The target is the Sll1089 protein from Synechocystis.

Target sequence: MKYSLFVATAIATVVGGSTTGQVMAQSPNQDLRSFFETGRPQSQDTLRFQRPPSGVPPIRTNANNWQLIVFSQGNVSFWMPPGILAQDNVVIATAEGDLNFQTLTSTDNDHRYVAAYATGLTEQQINDPAALFTAMQARVAPTETFSLMNERPVTLGDYQGSEFTFESDTERVTFRAYLVGNKIYAMGVIQPLTSTRDNAARTFLNALQFIDN

Starting minibinder sequence: MEVEIWVYKNDIRIKVNSKSTVTIVDLDTGKVEEVEVNPGEILPIKLKGRLVIRVKDDDGEGPLFIILL

Predicted starting complex, target first:
Amino acid sequence: MKYSLFVATAIATVVGGSTTGQVMAQSPNQDLRSFFETGRPQSQDTLRFQRPPSGVPPIRTNANNWQLIVFSQGNVSFWMPPGILAQDNVVIATAEGDLNFQTLTSTDNDHRYVAAYATGLTEQQINDPAALFTAMQARVAPTETFSLMNERPVTLGDYQGSEFTFESDTERVTFRAYLVGNKIYAMGVIQPLTSTRDNAARTFLNALQFIDN
Amino acid sequence: MEVEIWVYKNDIRIKVNSKSTVTIVDLDTGKVEEVEVNPGEILPIKLKGRLVIRVKDDDGEGPLFIILL
Repeated sequence: MKYSLFVATAIATVVGGSTTGQVMAQSPNQDLRSFFETGRPQSQDTLRFQRPPSGVPPIRTNANNWQLIVFSQGNVSFWMPPGILAQDNVVIATAEGDLNFQTLTSTDNDHRYVAAYATGLTEQQINDPAALFTAMQARVAPTETFSLMNERPVTLGDYQGSEFTFESDTERVTFRAYLVGNKIYAMGVIQPLTSTRDNAARTFLNALQFIDN
Repeated sequence: MEVEIWVYKNDIRIKVNSKSTVTIVDLDTGKVEEVEVNPGEILPIKLKGRLVIRVKDDDGEGPLFIILL
């Protein structure tokens, strides 16, 4: 049985359980100002922008305590359901060479949400997306345990992708993959067959967005 | 509270509708920065490294934003 290894790490604990209340009372130092690449400061009651940037709508907060995640080197953002976060590097062997994924998993008991991307795909890999998707399916839904129940096209912006639904005796895996230039993106939901969270799964699978320049 | 966020290649920008404390934790260095943001103000945060950003106001905790590579 070959599942992607999802490890609850210290980083997930720090993100989910970190308390900085005592440290928050400390005065900030000048190092943080290097994070603020803005125009000149105004008064103490004004900020660098008087209005939001035109042409780009804001992302509003989710009332269900979802977290906004940014993969800055992956050039994407997405909303992630609450849970214990684990970041990992996952290598998937394909007929055209290895894919090196950066992954983030949110685990809430028997519900798991996975976002991943890989970059630097070769021309051989790009020209054979079926081989890539087959290797990814074998990793997330091994045929010894899972049966393919559905496959349908999906889109990310102008890019085409595929959504696959797999079921075992106990679990449903819904998995999307998109090939975008020399990058591949994936979103997955693992949940019990008896799950009542289909809306959350759909919201998560639809949450991936490209970062505007 | 309501929080609006714009995500750009090199920064994010946060606008709040109530007086809020924005806490920024650098996951690689452990450094913590705390910034007070008034209603209608836009706080830009440069995307450099891995960050956890929390927004809180007087009534409680708001959203969590997480920057990963």

All structures and binding effects described here are computed, not measured.

## Round 1: Val7Ile and Ile66Thr

The template, meaning the best design so far, begins as the starting binder. Val7Ile enlarges a binder residue lying against target Val70 and Ile211. Ile66Thr alters the binder's last strand, where Ile66 touches target Val15 and Ile69 and pairs its backbone with target Leu68 and Val70.

The variant scores far below the template. Ile7 also reaches target Ile59, while Thr66 keeps the pairing, loses target Val15 and hydrogen-bonds to target Gln67. A small polar residue may cover this hydrophobic patch poorly, but either edit could be responsible.

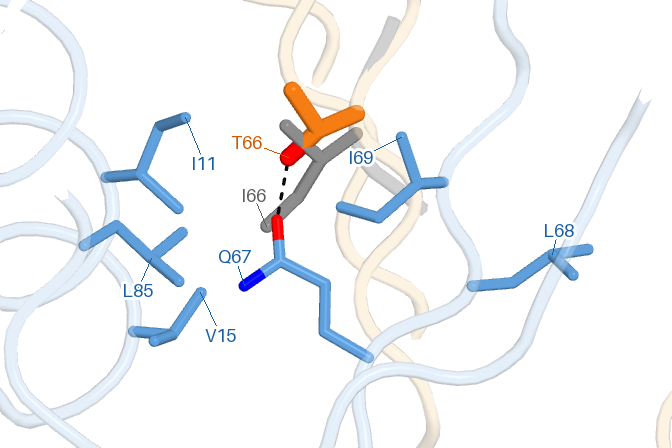
Ile66Thr, with the old side chain in gray, the new one in orange, and target residues including Val15, Gln67 and Ile69 in blue. The close-ups each come from a single predicted structure, whose polar contacts are dashed; a bond that most other predictions lack is treated as absent in the text.

## Round 2: Ile66Glu

Ile66Glu puts a charge where the isoleucine meets target Val15 and Ile69. Predicted affinity decreases sharply, and the binder cannot be placed reliably. A carboxylate probably pays too much to shed its water among these nonpolar side chains.

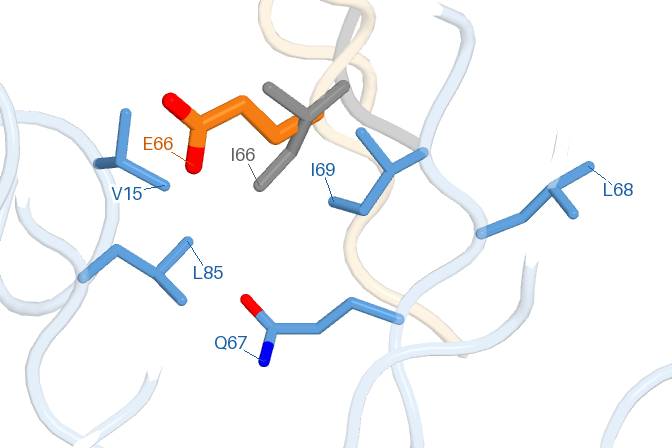
Ile66Glu, overlaid on the template's pose, with target Val15, Ile69 and Leu85.

## Round 3: Glu2Gln and Leu47Asp

Glu2Gln neutralizes a loop residue that grazes target Arg60 and Thr61, and Leu47Asp charges one with no consistent target contact.

The pair is predicted to bind much more weakly. Neither position gains a contact, but the binder shifts and its C-terminus loses hydrogen bonds to target Ser72 and Tyr117. Local contacts do not explain this, though Asp47 might disturb the binder's own packing.

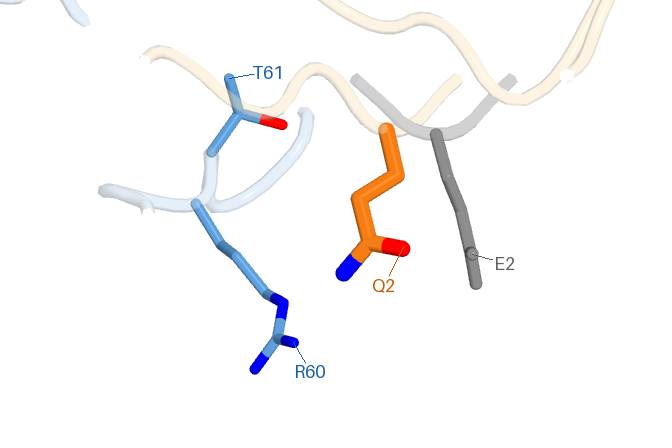
Glu2Gln beside target Arg60 and Thr61.

## Round 4: Ile42Leu and Ile66Met

Ile42Leu changes a loop residue loosely facing the target stretch from Leu47 to Pro52. Ile66Met replaces the side chain on target Val15 and Ile69 with a longer, flexible one.

The predicted effect is strongly negative. Leu42 only brushes target Gln50, and Met66 keeps its backbone pairing while touching target Ile11, Ile69 and Leu85. Losing isoleucine's strand-favoring β-branch may outweigh the added reach, although the edits are not tested separately.

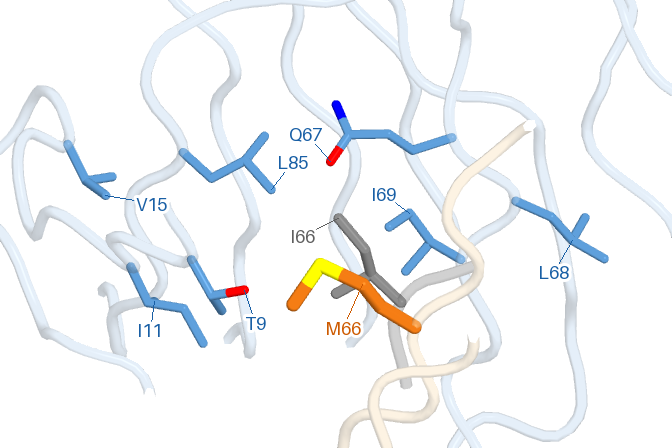
Ile66Met among target Ile11, Val15, Ile69 and Leu85.

## Round 5: Ile42Leu and Arg54Lys

Ile42Leu, near target Arg51 and Pro52, now comes with Arg54Lys, at a strand position that skims target Gly17.

Predicted affinity is much lower. Leu42 settles against target Gln50, Lys54 has no lasting target contact, and binder Ile5 loses its packing against target Ile59 as the binder moves. These small changes offer no clear reason for so large a drop.

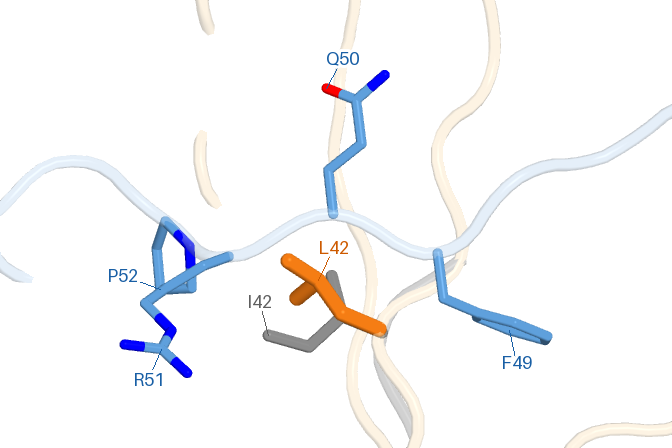
Ile42Leu near target Phe49, Gln50, Arg51 and Pro52, with the old binder overlaid on the new pose.

## Round 6: Arg54Lys and Ile66Leu

Arg54Lys, near target Gly17, is combined with Ile66Leu, which moves the branch point of the side chain on target Val15 and Ile69.

This design scores far below the template. Lys54 again lacks a steady partner, and Leu66 keeps the pairing and target Ile69 but loses target Val15. A preference for isoleucine's shape would fit every replacement at position 66, but round 5 shows that the accompanying edits could also be costly.

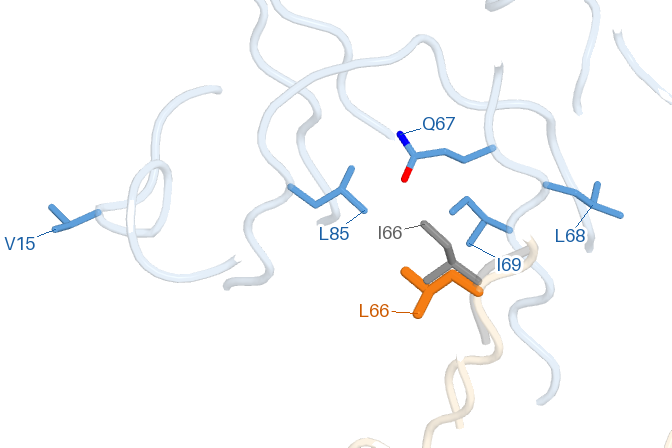
Ile66Leu with target Val15, Gln67 and Ile69.

## Round 7: Trp6Tyr

Trp6Tyr shrinks an aromatic residue in the binder's first strand. The tryptophan rests against target Pro52, Val56 and Pro58 and donates a hydrogen bond to that valine's backbone.

Predicted affinity decreases greatly. Tyr6 retains only target Pro58, although nearby binder residues find new contacts as the pose shifts. Tyrosine probably fits this proline-rich loop poorly, with less ring surface and a hydroxyl that needs a partner.

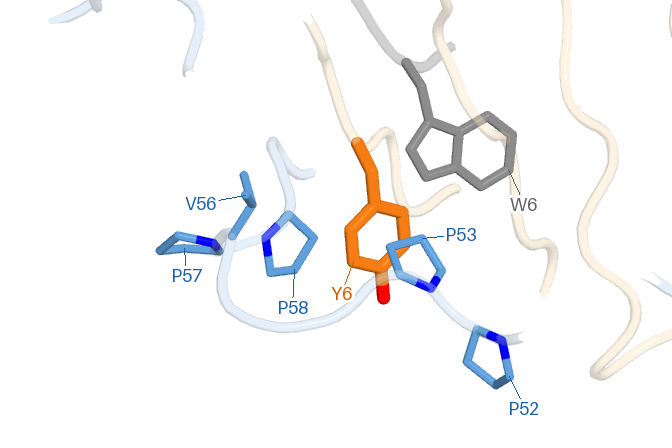
Trp6Tyr against target Pro52, Val56 and Pro58.

## Round 8: Leu27Val and Glu33Phe

Leu27Val shortens a loop residue in glancing contact with target Val14. Glu33Phe puts a ring at a strand position just within reach of target Asn29 and Leu32.

The variant is predicted to bind far more weakly. Val27 meets target Leu32 and Phe33 merely grazes target Gln42, while packing against target Ile59, Gln67 and Gln73 is lost elsewhere. The shifted pose may be the cost, and neither edit can be singled out.

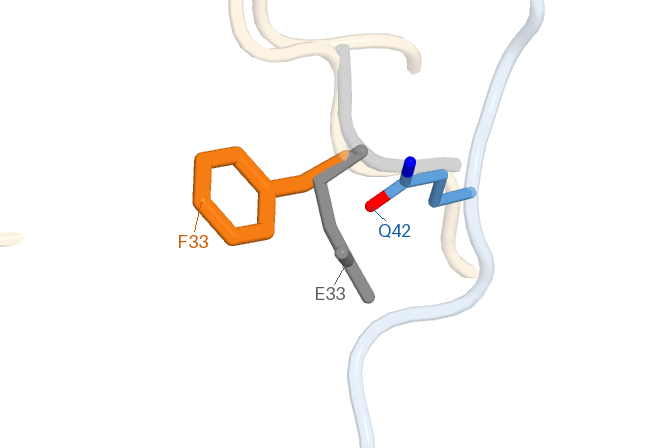
Glu33Phe near target Gln42, with the old binder overlaid on the new pose.

## Round 9: Phe65Ile

Phe65Ile replaces a ring in the binder's last strand that contacts target Thr61 and Leu68.

Predicted affinity increases, and this variant replaces the starting design as the template. Ile65 touches only target Leu68. Elsewhere, gains include binder Pro63 on target Trp79 and binder Lys9 on target Asn213, while losses include the hydrogen bond to target Ser72. A compact, β-branched residue may suit the paired strand and let its neighbors settle closer.

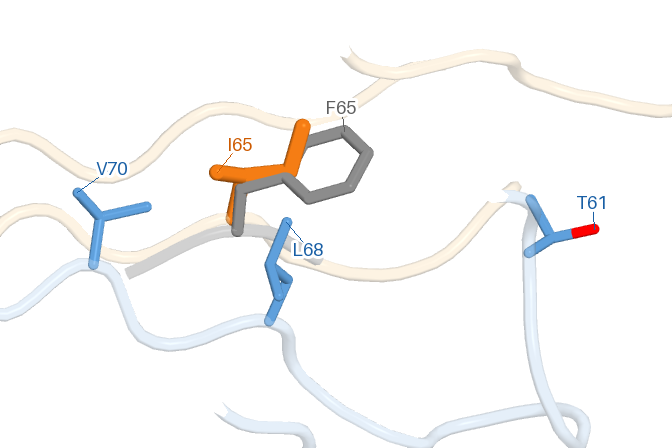
Phe65Ile with target Thr61, Leu68 and Val70.

## Round 10: Pro44Val

Pro44Val changes a strand residue that lightly touches target Phe36 and Leu47. Predicted affinity is about the same, so the template keeps proline. Val44 lies against target Arg48 and Gln50 in a shifted pose, while binder Leu68 leaves target Ile69. The gain and loss may cancel.

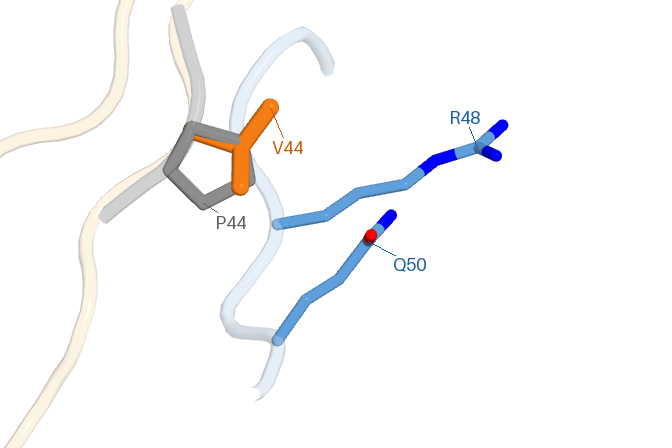
Pro44Val beside target Arg48 and Gln50, with the old binder overlaid on the new pose.

## Round 11: Lys9His

Lys9His alters the loop residue touching the target's C-terminal Asn213. The predicted effect is negative. His9 keeps that contact, so packing gives no clear explanation. Lysine's positive charge may better suit the nearby target Asp212 and terminal carboxylate.

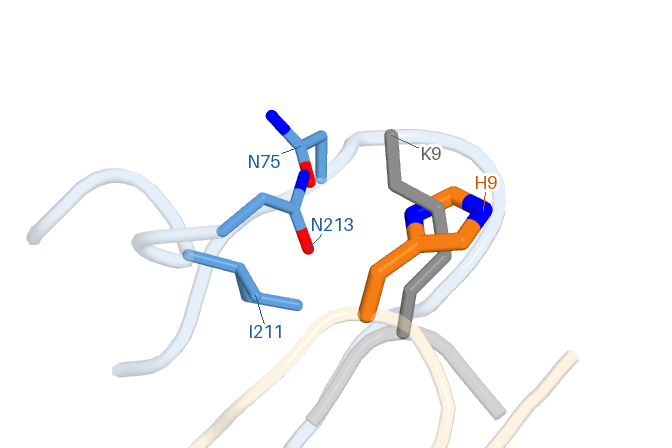
Lys9His with target Asn75, Ile211 and Asn213.

## Round 12: Trp6Phe and Val32Glu

Trp6Phe replaces the indole on target Pro52, Val56 and Pro58. Val32Glu charges a strand position in marginal contact with target Ala25.

The pair scores about level with the template and is not carried forward. Phe6 loses the hydrogen bond but sits against target Pro53, Pro57 and Pro58, while Glu32 skims target Arg40 through Gln42. Compared with Tyr6, this suggests that covering the prolines matters more than the hydrogen bond, though the second edit and newer template blur the comparison.

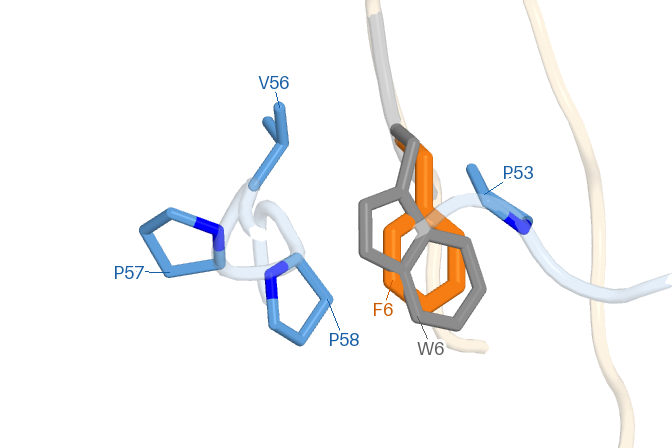
Trp6Phe with target Pro53, Pro57 and Pro58, the old binder overlaid on the new pose.

## Round 13: Val7Met and Ile65Phe

Val7Met lengthens the side chain on target Val70 and Ile211, and Ile65Phe restores the original ring beside target Leu68.

Predicted affinity is far lower, and no dependable binding arrangement emerges. The reversal undoes a favorable edit, but the starting design docks with Phe65, so crowding by Met7 plausibly adds to the loss.

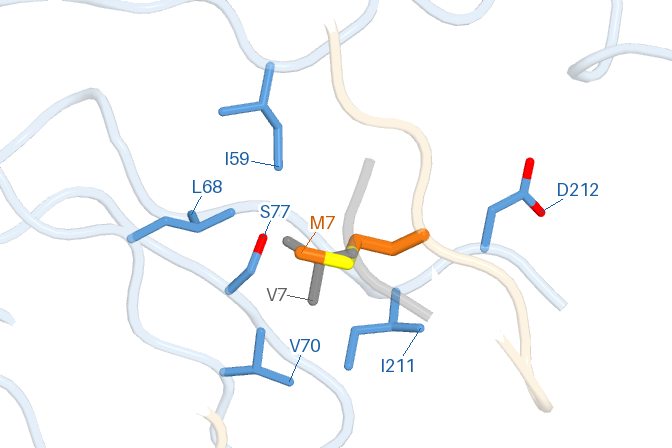
Val7Met among target Ile59, Val70 and Ile211.

## Round 14: Glu34Met

Glu34Met removes a charge from a strand position that only brushes target Asn29 and Leu32. The predicted effect is roughly neutral, and the template stays. Met34 reaches target Pro41 in a shifted pose, a contact that may be too peripheral to matter.

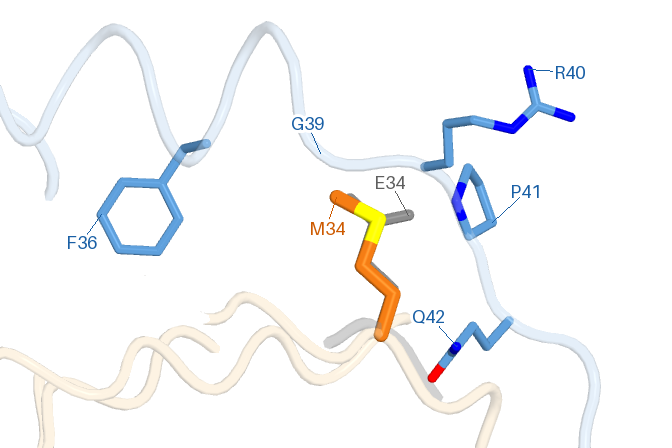
Glu34Met near target Phe36, Arg40 and Pro41, with the old binder overlaid on the new pose.

## Round 15: Ile5Val

Ile5Val trims a first-strand residue that pairs its backbone with target Ile59 and leans on target Leu68.

The variant is predicted to bind more weakly. Val5 keeps both interactions, but the binder shifts and loses contacts with target Asn213 and Gln67. The shorter side chain may leave this hydrophobic space underfilled.

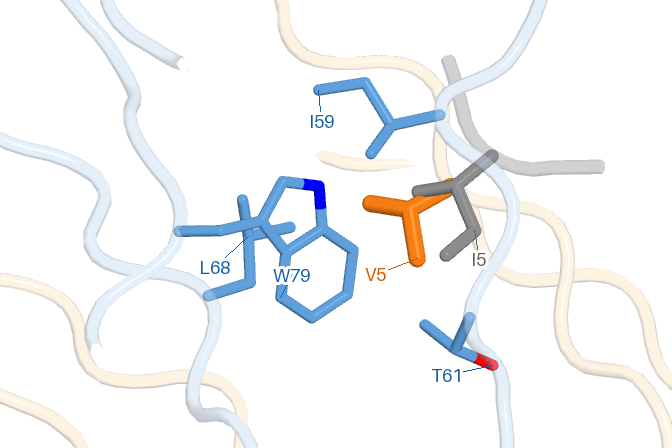
Ile5Val with target Ile59, Leu68 and Trp79.

## Round 16: Ile5Leu

Ile5Leu keeps the size but changes the branching of the same residue, beside target Ile59 and Leu68.

It scores below the template. In a shifted pose, Leu5 loses the backbone bond and hardly reaches target Leu68. Together with Val5, this suggests the position needs both isoleucine's bulk and its β-branch.

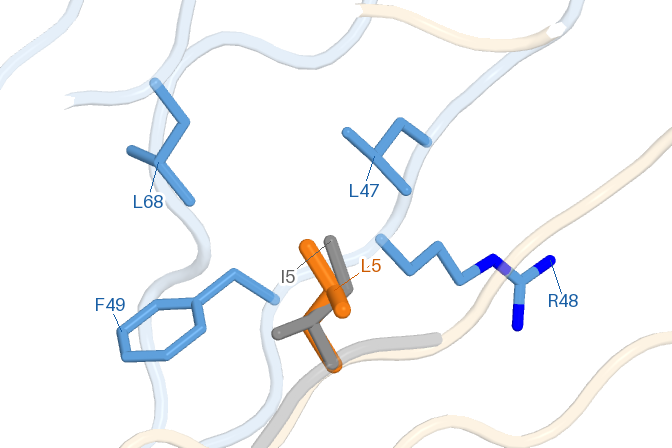
Ile5Leu with target Leu47, Arg48, Phe49 and Leu68, the old binder overlaid on the new pose.

## Round 17: Ile42Val and Leu69Pro

Ile42Val shortens a loop residue that, in this template, rests on target Arg51 and Pro52. Leu69Pro changes the binder's last residue, which loosely touches target Phe71, Ser72 and Gln73.

Predicted affinity is higher, and both edits enter the template. Val42 meets target Gln50, while Pro69 sits against target Gln73 and hydrogen-bonds through its backbone to target Tyr117. Binder Leu68 regains target Phe71 and its bond to target Ser72. Proline may steady the end of the paired strand, but the gain cannot be assigned to either edit alone.

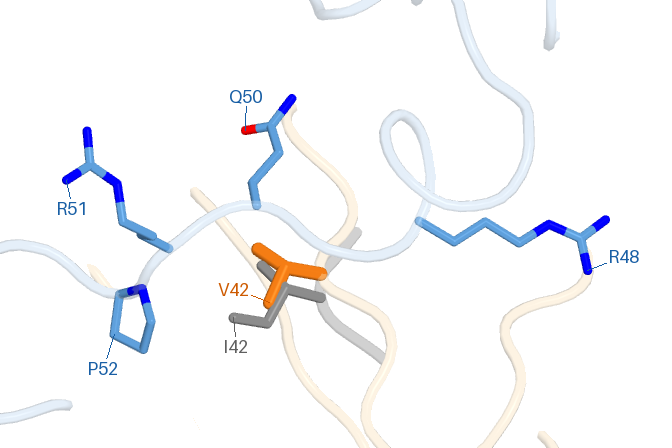
Ile42Val with target Arg48, Gln50, Arg51 and Pro52.

## What the predictions favor

The best design carries Ile42Val, Phe65Ile and Leu69Pro, scores far above the start, and has a confidently modelled interface.

Final sequence: MEVEIWVYKNDIRIKVNSKSTVTIVDLDTGKVEEVEVNPGEVLPIKLKGRLVIRVKDDDGEGPLIIILP

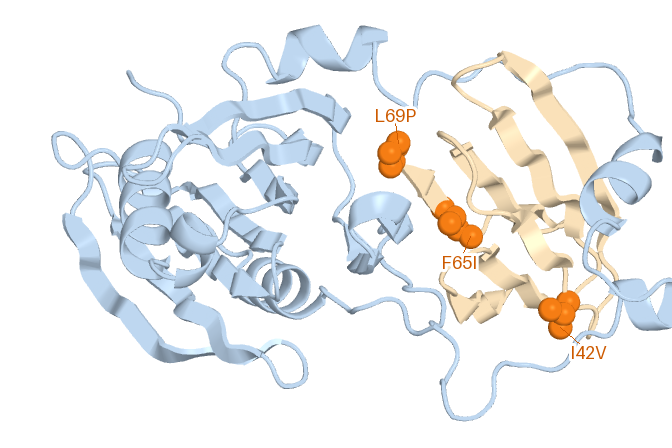
The final complex, with the target in pale blue, the binder in pale orange, and the side chains changed by Ile42Val, Phe65Ile and Leu69Pro as orange spheres.

The predictions favor a binder that pairs with the target's strand, using the backbones of binder Leu64, Ile66 and Leu68 to bond with target Leu68, Val70 and Ser72. Isoleucine fares best of the residues tried at binder positions 65 and 66, and a terminal proline is favored in combination with Val42.

The binder's first strand supplies the other main contacts. Its Glu4 forms a salt bridge with target Arg60, and the preferred residues after it are isoleucine at 5, tryptophan or possibly phenylalanine over the target's prolines at 6, a small valine at 7, and lysine in the loop at 9.

The predictions argue against a negative charge at binder position 66, phenylalanine at 65, tyrosine at 6, valine or leucine at 5, histidine at 9 and, less certainly, larger residues at 7. Added hydrophobic contacts at binder positions 34 and 44 bring no clear predicted gain.